User: What surface of the target does the binder cover? The target is a translation-inhibition endoribonuclease, and the binder is a 93-residue minibinder.

Target: MSKEIIHTDAAPAAVGPYSQAVAVSGSKTVYLSGQIGLEPGSGELVSENFDAQVRQAFANMEAVIKEAGGTLNNIVKLTLFLTDLSRFTAANAIMAELIPQPFPARSTIGVASLPKGAQFEVEAILVL

Starting binder: SKKILFRYIRQMIENYKSFLKQYGGYDFFLQNAVNYLLEKAKNASPETKEELRQAAEEFLSAIKSGAPEEEIEKAKQKFLEVLDKVEEEEENQ

Here is the predicted structure of the unmutated complex.
């Protein structure tokens, strides 16, 4: 897999743990379904706590990535869905702890609701 | 960790012009970022936490009122100074 970070001063600089764009070449592209903070065994939300839901959602996603034969470094695009954008900084801080540099391209979107009353969902695209 | 939070808030303050161009609602995001930081700041005194809130409000007010750049920069520097004070108190036990 070959990964190139794209940056230009003609667009606003990144203001979080993301790149303006990522160009990739590799043998396989994997499109992951979104993950919310469900505990794998019970299928229930791990907690009412936003931070805990974020960490569990990323853990669930990483498990799927490993099954696909990749690592978190293979992520080229993330989409974050939040029901409350006031939690934007919390999501950024946790992502920066968990996701290796160089950071993927990313969108962060406020949504009306998520399945099972979740507060956070993450969706990824990988290139192997 | 709280180090990452301080870094992000410092970036929001120092690069406020880029944030204003990118999202709109800079006041919403900055205020909520400060609130989240202060929620995680267990060691900083109530007085220093209140100074940070006030410095954030003064900085945002200067931006919203269209104050001269010199006045905005003065508020920015005060905000950064208080942010440093919060960080110092968090590192001291």
């Amino acid at each position: 897999m070959s990964k190139e970070i794209i940056h230009t001063d003609a667009a606003p600089a990144a203001v979080g743990p993301y790149s303006q764009a990522v160009a990739v070449s590799g043998s396989k592209t994997v499109y992951l379904s979104g993950q919310i903070g469900l505990e794998p065994g019970s299928g229930e939300l791990v907690s009412e706590n936003f931070d805990a839901q974020v960490r569990q959602a990323f853990a669930n996603m990483e498990a799927v990535i490993k099954e696909a034969g990749g690592t978190l470094n293979n992520i080229v695009k993330l989409t974050l869905f939040l029901t409350d954008l006031s939690r934007f900084t919390a999501a950024n801080a946790i992502m920066a702890e968990l996701i290796p540099q160089p950071f993927p391209a990313r969108s962060t979107i406020g949504v009306a609701s998520l399945p099972k009353g979740a507060q956070f969902e993450v969706e990824a695209i990988l290139v192997l | 960790s709280k180090k990452i939070l301080f870094r992000y808030i410092r970036q929001m303050i120092e690069n406020y012009k880029s944030f204003l161009k990118q999202y709109g609602g800079y006041d919403f995001f900055l205020q909520n970022a400060v609130n989240y930081l202060l929620e995680k700041a267990k060691n900083a005194s109530p007085e220093t936490k209140e100074e940070l809130r006030q410095a954030a409000e003064e900085f945002l007010s200067a931006i919203k009122s269209g104050a001269p750049e010199e006045e905005i920069e003065k508020a920015k520097q005060k905000f950064l100074e208080v942010l440093d004070k919060v960080e110092e108190e968090e590192e001291n036990q």

Expert: The site spans a loop near the target's N-terminus, a helix farther along with the loop leading into it, and a few neighboring residues. All structures here are computed models, and the binding outcomes are predictions drawn from them, not measurements.

User: If we swap in Ile4 to Pro and Asn15 to Gln on the binder, does it hold the target any differently?

Expert: Yes, it is predicted to hold on better. The starting binder has no reliable placement, whereas now Pro4, in the first helix, rests against target Ala96 and Glu97, and Gln15, in a loop, grazes target Ala14 and Val15. Either substitution could be responsible, and both carry forward.

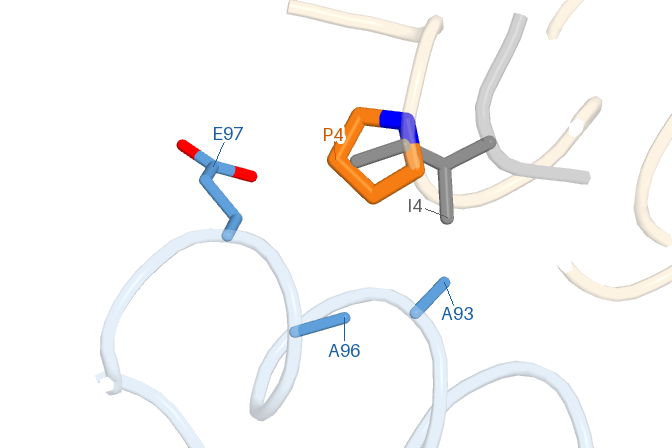
Ile4 to Pro near target Ala93, Ala96 and Glu97, with the old side chain gray, the new one orange and target residues blue. Dashes in these pictures mark polar contacts in a single prediction; the text goes by what most predictions agree on, which may be fewer bonds.

User: If we introduce Gln15 to Glu and Ala33 to Lys, should we expect improvement?

Expert: No, expect a large decline from the best design so far, with no dependable docking. Ala33, in the third helix, sits against target Thr89, where a long, charged lysine may not fit. Glu15 also brings charge beside the target's nonpolar Ala14 and Val15. Both are dropped.

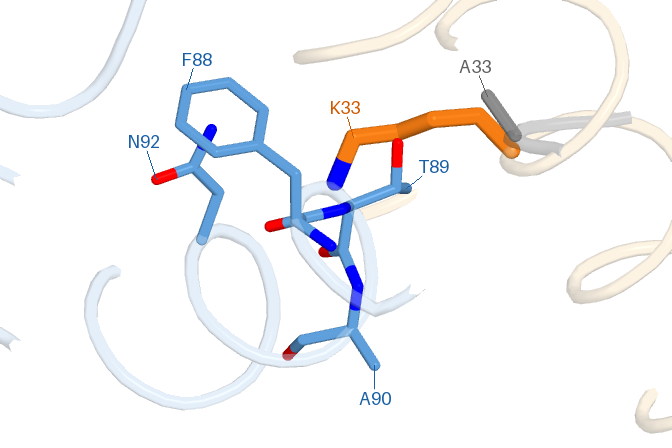
Ala33 to Lys, overlaid on the earlier pose, with target Phe88, Thr89, Ala90 and Asn92.

User: Claim: Gln15 to Asn with Phe29 to Tyr beats the best design so far. Agree or disagree?

Expert: Disagree; it is predicted to bind worse, and its position becomes uncertain. Asn15 shortens a side chain that only just reaches the target, while Tyr29 adds a hydroxyl to a third-helix ring lying against target Phe88. This round cannot separate the two, and neither stays.

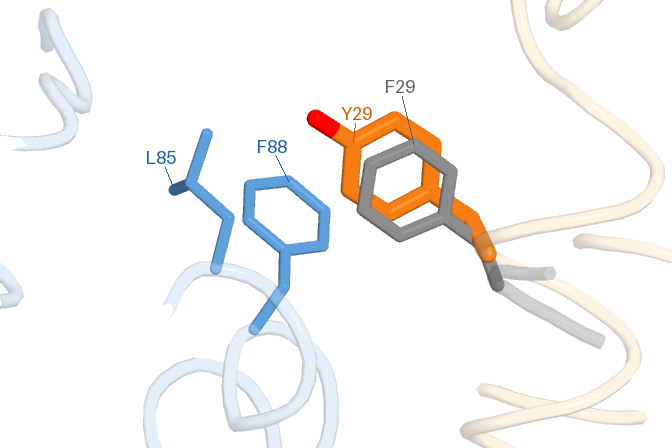
Phe29 to Tyr beside target Leu85 and Phe88.

User: Sort Gln22 to Arg into a bin: stronger binder, weaker binder or no change.

Expert: Much stronger, by prediction. Gln22, in the second helix, contacts target Pro12 and hydrogen-bonds to the backbone of target Ala13, whereas Arg22 only brushes target Pro12 and Tyr18. Elsewhere, binder Gln11 gains a hydrogen bond to the backbone of target Gly16, and binder Phe19 meets target Phe88. The benefit may come from the binder settling differently. Arg22 is kept.

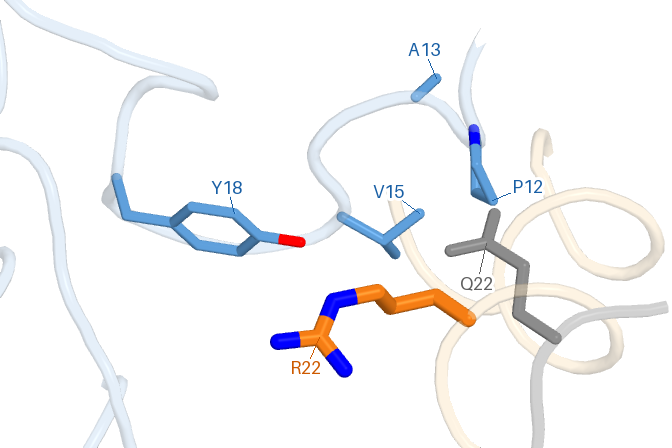
Gln22 to Arg among target Pro12, Ala13, Val15 and Tyr18.

User: Should Leu5 to Phe count as a gain-of-binding variant?

Expert: No, it is predicted to lose heavily. Leu5, in the first helix, lies against target Ala93, and with Phe5 the model finds no convincing placement. A broad, rigid ring probably fits poorly against that small methyl group. Leu5 stays.

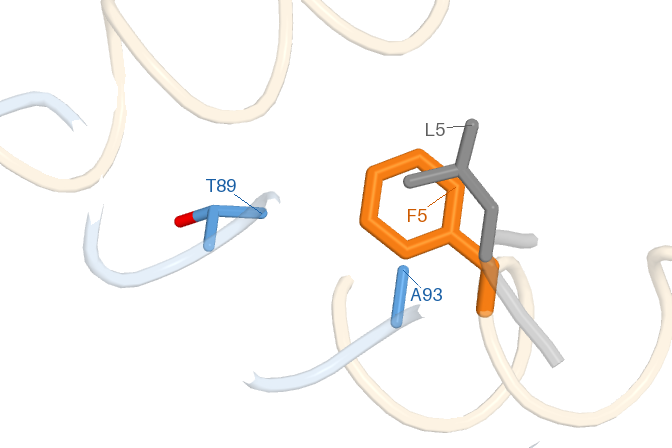
Leu5 to Phe beside target Thr89 and Ala93.

User: Do Ile9 to Met and Tyr23 to Phe change the binder's hold?

Expert: Yes, the predicted hold is far weaker. In the first helix, Met9 loses Ile9's faint touch on target Thr89. In the second, Phe23 keeps Tyr23's contact with target Phe88 and adds target Val15. Binder Phe29 reaches target Leu85, but binder Gln11 loses its hydrogen bond to target Gly16. These mixed shifts do not clearly explain so large a drop, and the pair is discarded.

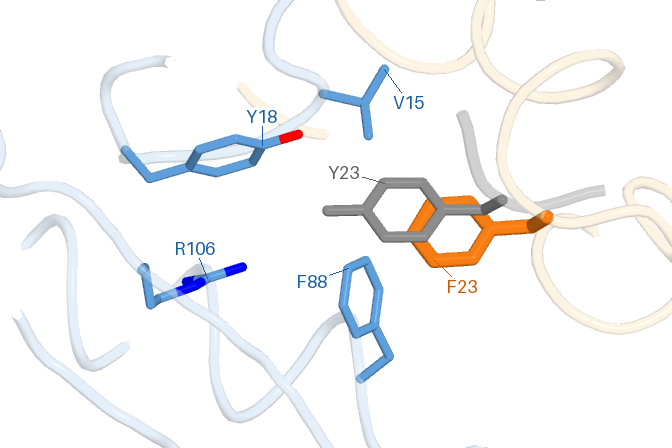
Tyr23 to Phe with target Val15, Tyr18, Phe88 and Arg106.

User: Should we expect improvement from Leu5 to Thr, Gln15 to Phe and Tyr36 to Asn?

Expert: No, expect a steep decline and no settled pose. Three contacts are altered at once: Leu5 on target Ala93, Gln15 on target Val15, and the third helix's Tyr36, which lies against target Asp51 and Ala90 and hydrogen-bonds to that aspartate. Asparagine probably lacks the reach, but any of the three could be the cause. None is kept.

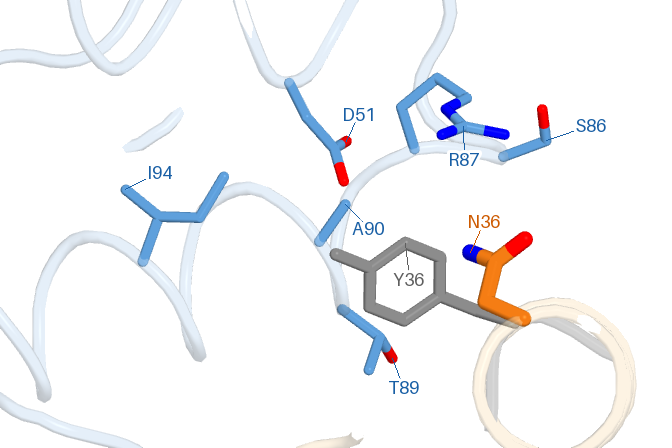
Tyr36 to Asn, overlaid on the earlier pose, with target Asp51, Arg87, Thr89 and Ala90.

User: Claim: Leu5 to Thr alone makes a better binder. Agree?

Expert: Disagree; predicted binding is far worse, and the placement is unreliable. Threonine is shorter, more polar and less suited to a helix, so it probably cannot cover target Ala93 as leucine does. This substitution alone could account for the previous round's loss, and Leu5 remains.

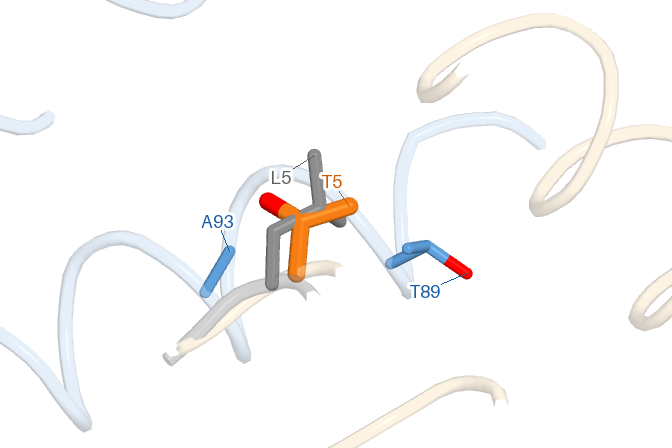
Leu5 to Thr beside target Thr89 and Ala93.

User: Which bin takes Leu5 to Thr, Gln15 to Glu and Phe28 to Leu: stronger, weaker or unchanged?

Expert: Much weaker, as modeled, with no clear docking. Leu28 removes a third-helix ring that covers target Leu85 and Ser86, and Glu15 puts charge near target Val15. Since Thr5 is so damaging alone, we learn little about those two. All are dropped.

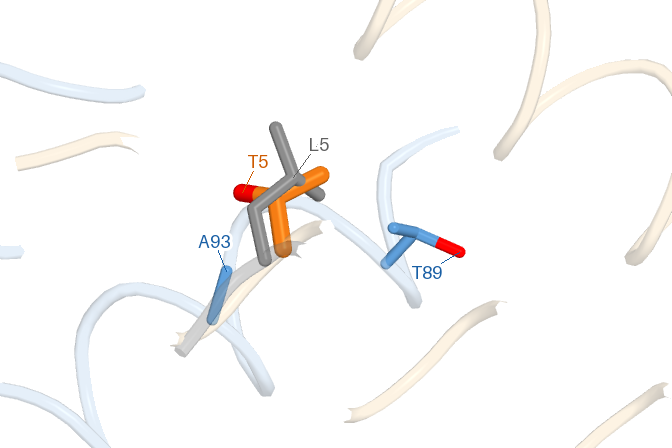
Leu5 to Thr, overlaid on the earlier pose, with target Thr89 and Ala93.

User: Is Arg7 to Asn with Phe29 to Tyr a gain-of-binding variant?

Expert: Yes, it is predicted to gain binding, and both carry forward. Position 7, in the first helix, has no lasting target contact with either side chain, and Tyr29 meets target Phe88 just as Phe29 does, so the contacts do not explain the gain. Tyr29 is tolerated here, which suggests that its earlier loss owes something to Asn15 or to the different background.

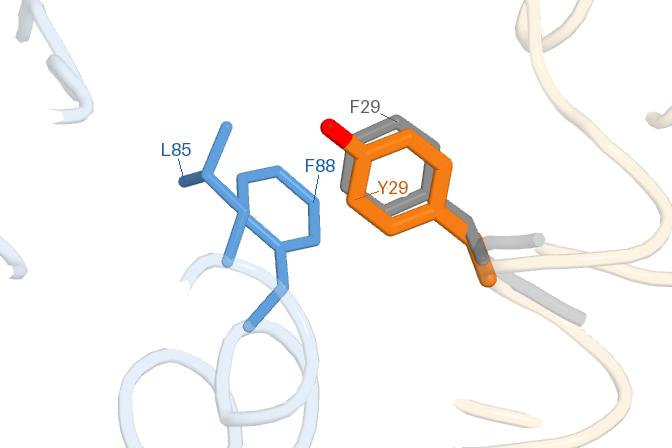
Phe29 to Tyr next to target Leu85 and Phe88.

User: If we swap in Ser18 to Asp and Tyr36 to Phe, does the hold change?

Expert: Yes, the modeled binder loses much of its hold and has no trustworthy pose. Phe36 lacks the hydroxyl that bonds to target Asp51. Asp18 replaces a second-helix serine that skims target Ala13 and Val15, putting charge by nonpolar groups. Either could hurt, and neither stays.

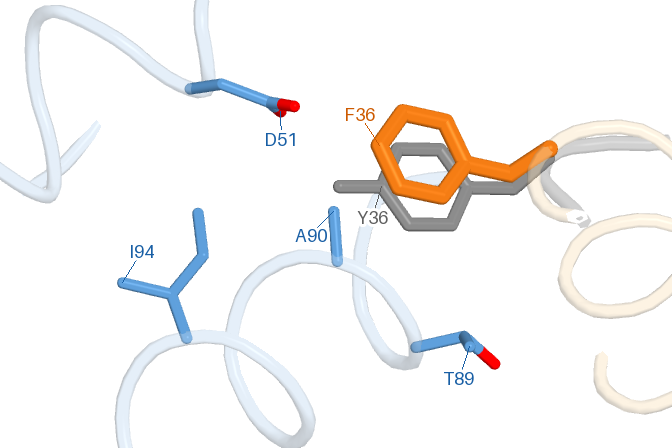
Tyr36 to Phe, overlaid on the earlier pose, with target Asp51, Thr89, Ala90 and Ile94.

User: Should we expect Ser18 to Asn to improve the binder?

Expert: No, expect no meaningful change. Asn18 sits more fully against target Ala13, where serine only skims target Ala13 and Val15. A modest, neutral side chain seems to fit without adding much, so Ser18 stays in the best design so far.

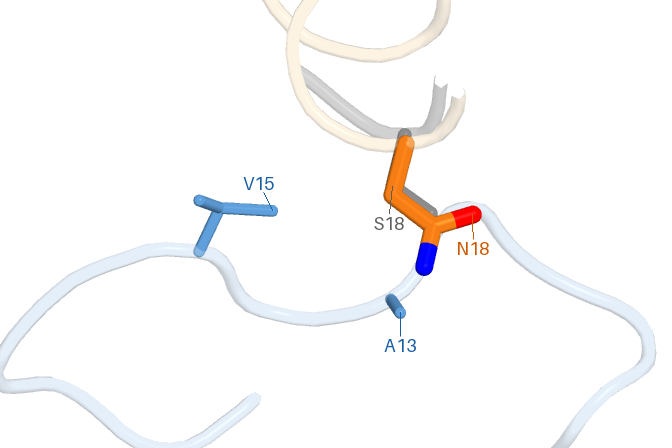
Ser18 to Asn beside target Ala13 and Val15.

User: Claim: Pro4 to Asn with Ser18 to Trp is a better binder. Agree?

Expert: Disagree; it is predicted to bind far worse, with no definite placement. Asn4 trades the compact ring resting on target Ala96 and Glu97 for a polar amide, while bulky Trp18 may crowd target Ala13 and Val15. Their effects cannot be separated, and both are dropped.

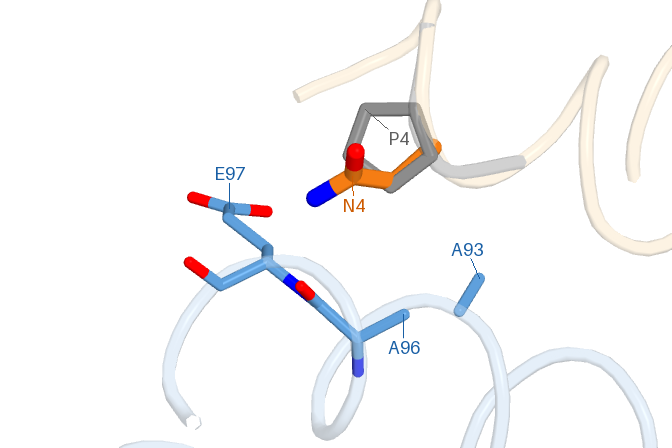
Pro4 to Asn, overlaid on the earlier pose, with target Ala93, Ala96 and Glu97.

User: How does Leu5 to Tyr sort: stronger, weaker or unchanged?

Expert: Far weaker in the prediction, and the docking becomes doubtful. With Phe, Thr and Tyr each failing alone, the spot over target Ala93 appears to need leucine's combination of moderate size and nonpolar character. Leu5 stays.

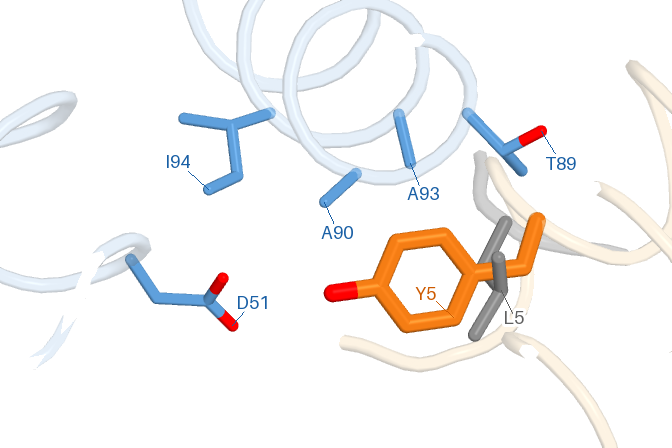
Leu5 to Tyr with target Asp51, Thr89, Ala90, Ala93 and Ile94.

User: Should Pro4 to Ile with Arg22 to Gln count as gaining binding?

Expert: No, it shows a large predicted loss. These starting residues look good locally: Ile4 adds target Ala93 to Pro4's contacts, and Gln22 meets target Pro12 and hydrogen-bonds to target Ala13 and Tyr18, where Arg22 only grazes the tyrosine. Binder Tyr23 also gains target Val15. However, binder Tyr8, Ile9 and Gln11 lose contact with target Pro17, Thr89 and Val15, respectively, so the first helix may sit less well. Pro4 and Arg22 remain.

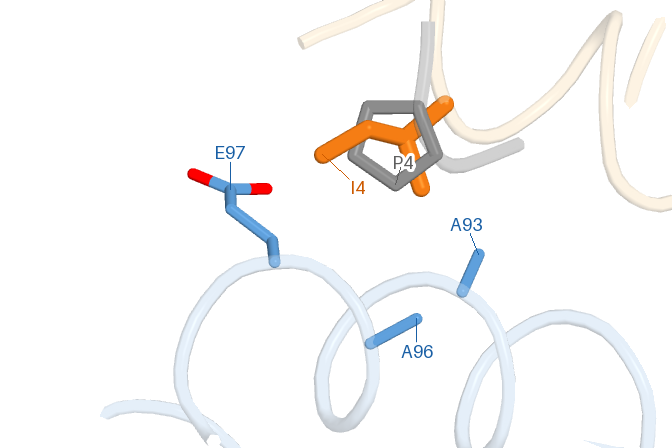
Pro4 to Ile beside target Ala93, Ala96 and Glu97.

User: Do Tyr8 to Val and Asn32 to Gly alter the hold?

Expert: Yes, the predicted hold weakens. Tyr8, in the first helix, bridges target Gly16, Pro17, Thr89 and Asn92, hydrogen-bonding to the last, while Val8 keeps only a simple contact with that asparagine. Gly32 loosens Asn32's contact with target Ser86 and may destabilize the third helix. Binder Arg22 gains target Pro12, and both it and binder Tyr23 reach target Val15, apparently without compensating. The pair is dropped.

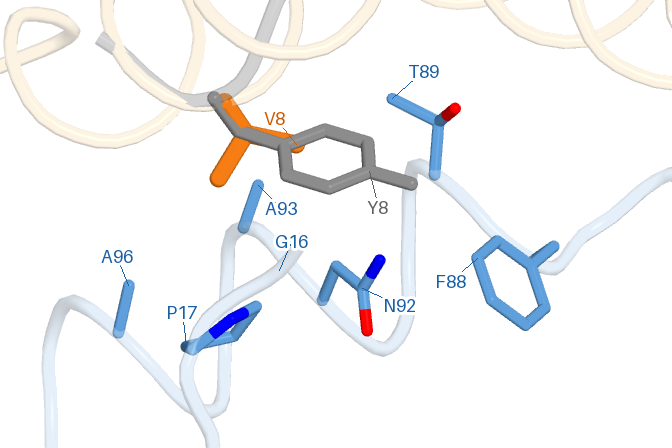
Tyr8 to Val with target Gly16, Pro17, Thr89 and Asn92.

User: If we introduce Ser18 to Lys and Arg22 to Gln, should the binder improve?

Expert: No, expect a sharp decline, with the binder's position unresolved. Lys18 puts a long, charged chain by target Ala13 and Val15, and Gln22 replaces the arginine near target Tyr18. Undoing the favorable Arg22 substitution could explain much of this, so lysine's share is unknown. Neither is kept.

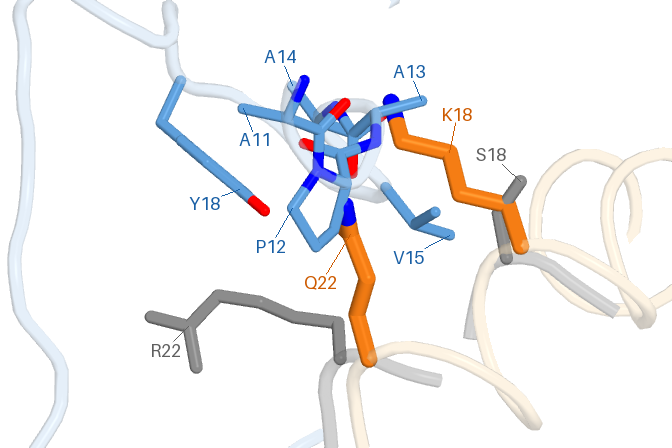
Ser18 to Lys and Arg22 to Gln, overlaid on the earlier pose, with target Pro12, Ala13, Val15 and Tyr18.

User: Claim: Tyr8 to Phe with Tyr23 to Val improves on the best design so far. Agree?

Expert: Disagree; computed binding is far worse, and no credible pose emerges. Phe8 lacks the hydroxyl for bonding to target Asn92, and Val23 removes a ring that lies against target Phe88. Either loss could matter, and both tyrosines stay.

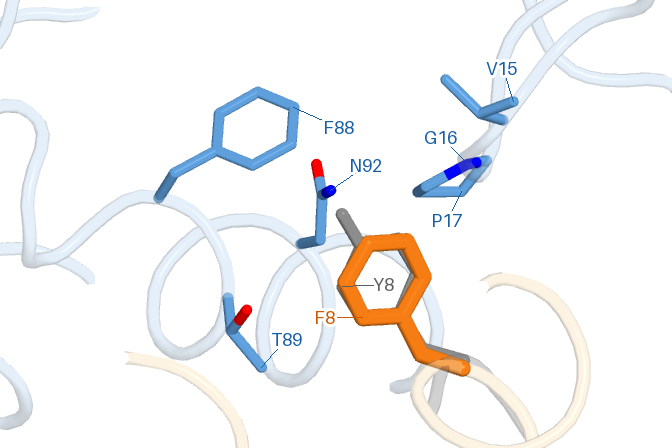
Tyr8 to Phe with target Gly16, Pro17, Thr89 and Asn92.

User: Sort Gln11 to Met, Ser18 to Asn and Leu38 to Phe: stronger, weaker or unchanged?

Expert: Stronger, by prediction, and all three are kept. Met11, in the first helix, gives up the hydrogen bond to target Gly16 but offers target Val15 a nonpolar partner. Asn18 skims the same residues as serine, and position 38, in the third helix, makes no steady target contact before or after. Binder Arg22 and Tyr23 gain target Val15 and binder Tyr36 gains target Arg87, while binder Ile9 leaves target Thr89. Asn18 is neutral alone, which points toward Met11, Phe38 or the combination.

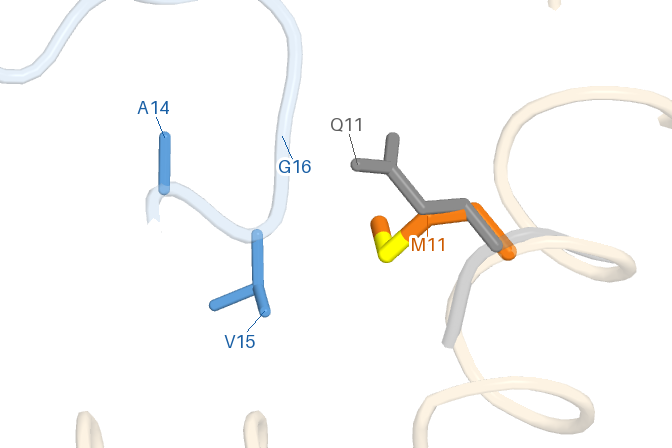
Gln11 to Met beside target Ala14, Val15 and Gly16.

User: Which design comes out best overall?

Expert: That last one, which has a confidently modeled interface and is predicted to bind far better than the start. It carries Pro4, Asn7, Met11, Gln15, Asn18, Arg22, Tyr29 and Phe38.

Final binder: SKKPLFNYIRMMIEQYKNFLKRYGGYDFYLQNAVNYLFEKAKNASPETKEELRQAAEEFLSAIKSGAPEEEIEKAKQKFLEVLDKVEEEEENQ

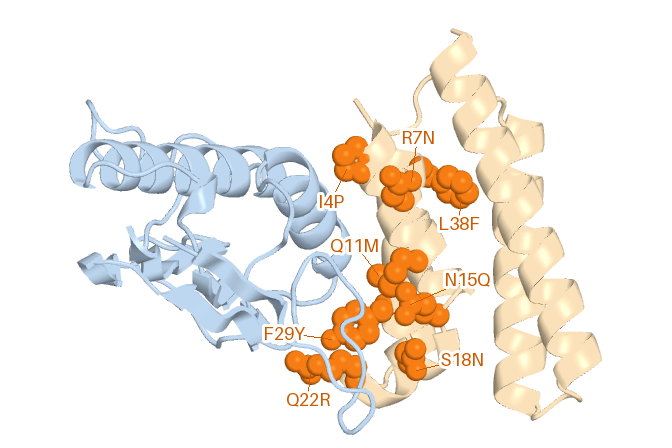
The final complex, with the target pale blue, the binder pale orange and side chains that differ from the start as orange spheres.

User: What does this target want from a binder?

Expert: The predictions favor nonpolar cover of both the target's N-terminal loop and its helix. Binder Met11, Phe19, Arg22 and Tyr23 gather around target Val15, and the rings of binder Phe19, Tyr23 and Tyr29 meet target Phe88. Binder Phe28 covers target Leu85 and Ser86, with binder Asn32 also on that serine. Along the target helix, the favored fits are compact: binder Pro4 on Ala96 and Glu97, Leu5 on Ala93, and Ala33 on Thr89.

Tyrosines at binder positions 8 and 36 combine broad contact with hydrogen bonds to target Asn92 and Asp51, respectively. Binder Glu39 and Lys40 supply complementary charges, forming salt bridges with target Arg87 and Asp51, though no round tests them.

The firmest predicted preferences are leucine at binder position 5, avoiding aromatic rings or threonine, and arginine over glutamine at 22. More tentatively, because these substitutions come in combinations, the predictions disfavor replacing the tyrosines at 8, 23 and 36, changing Gln15, or putting bulk or charge at 18 or 33.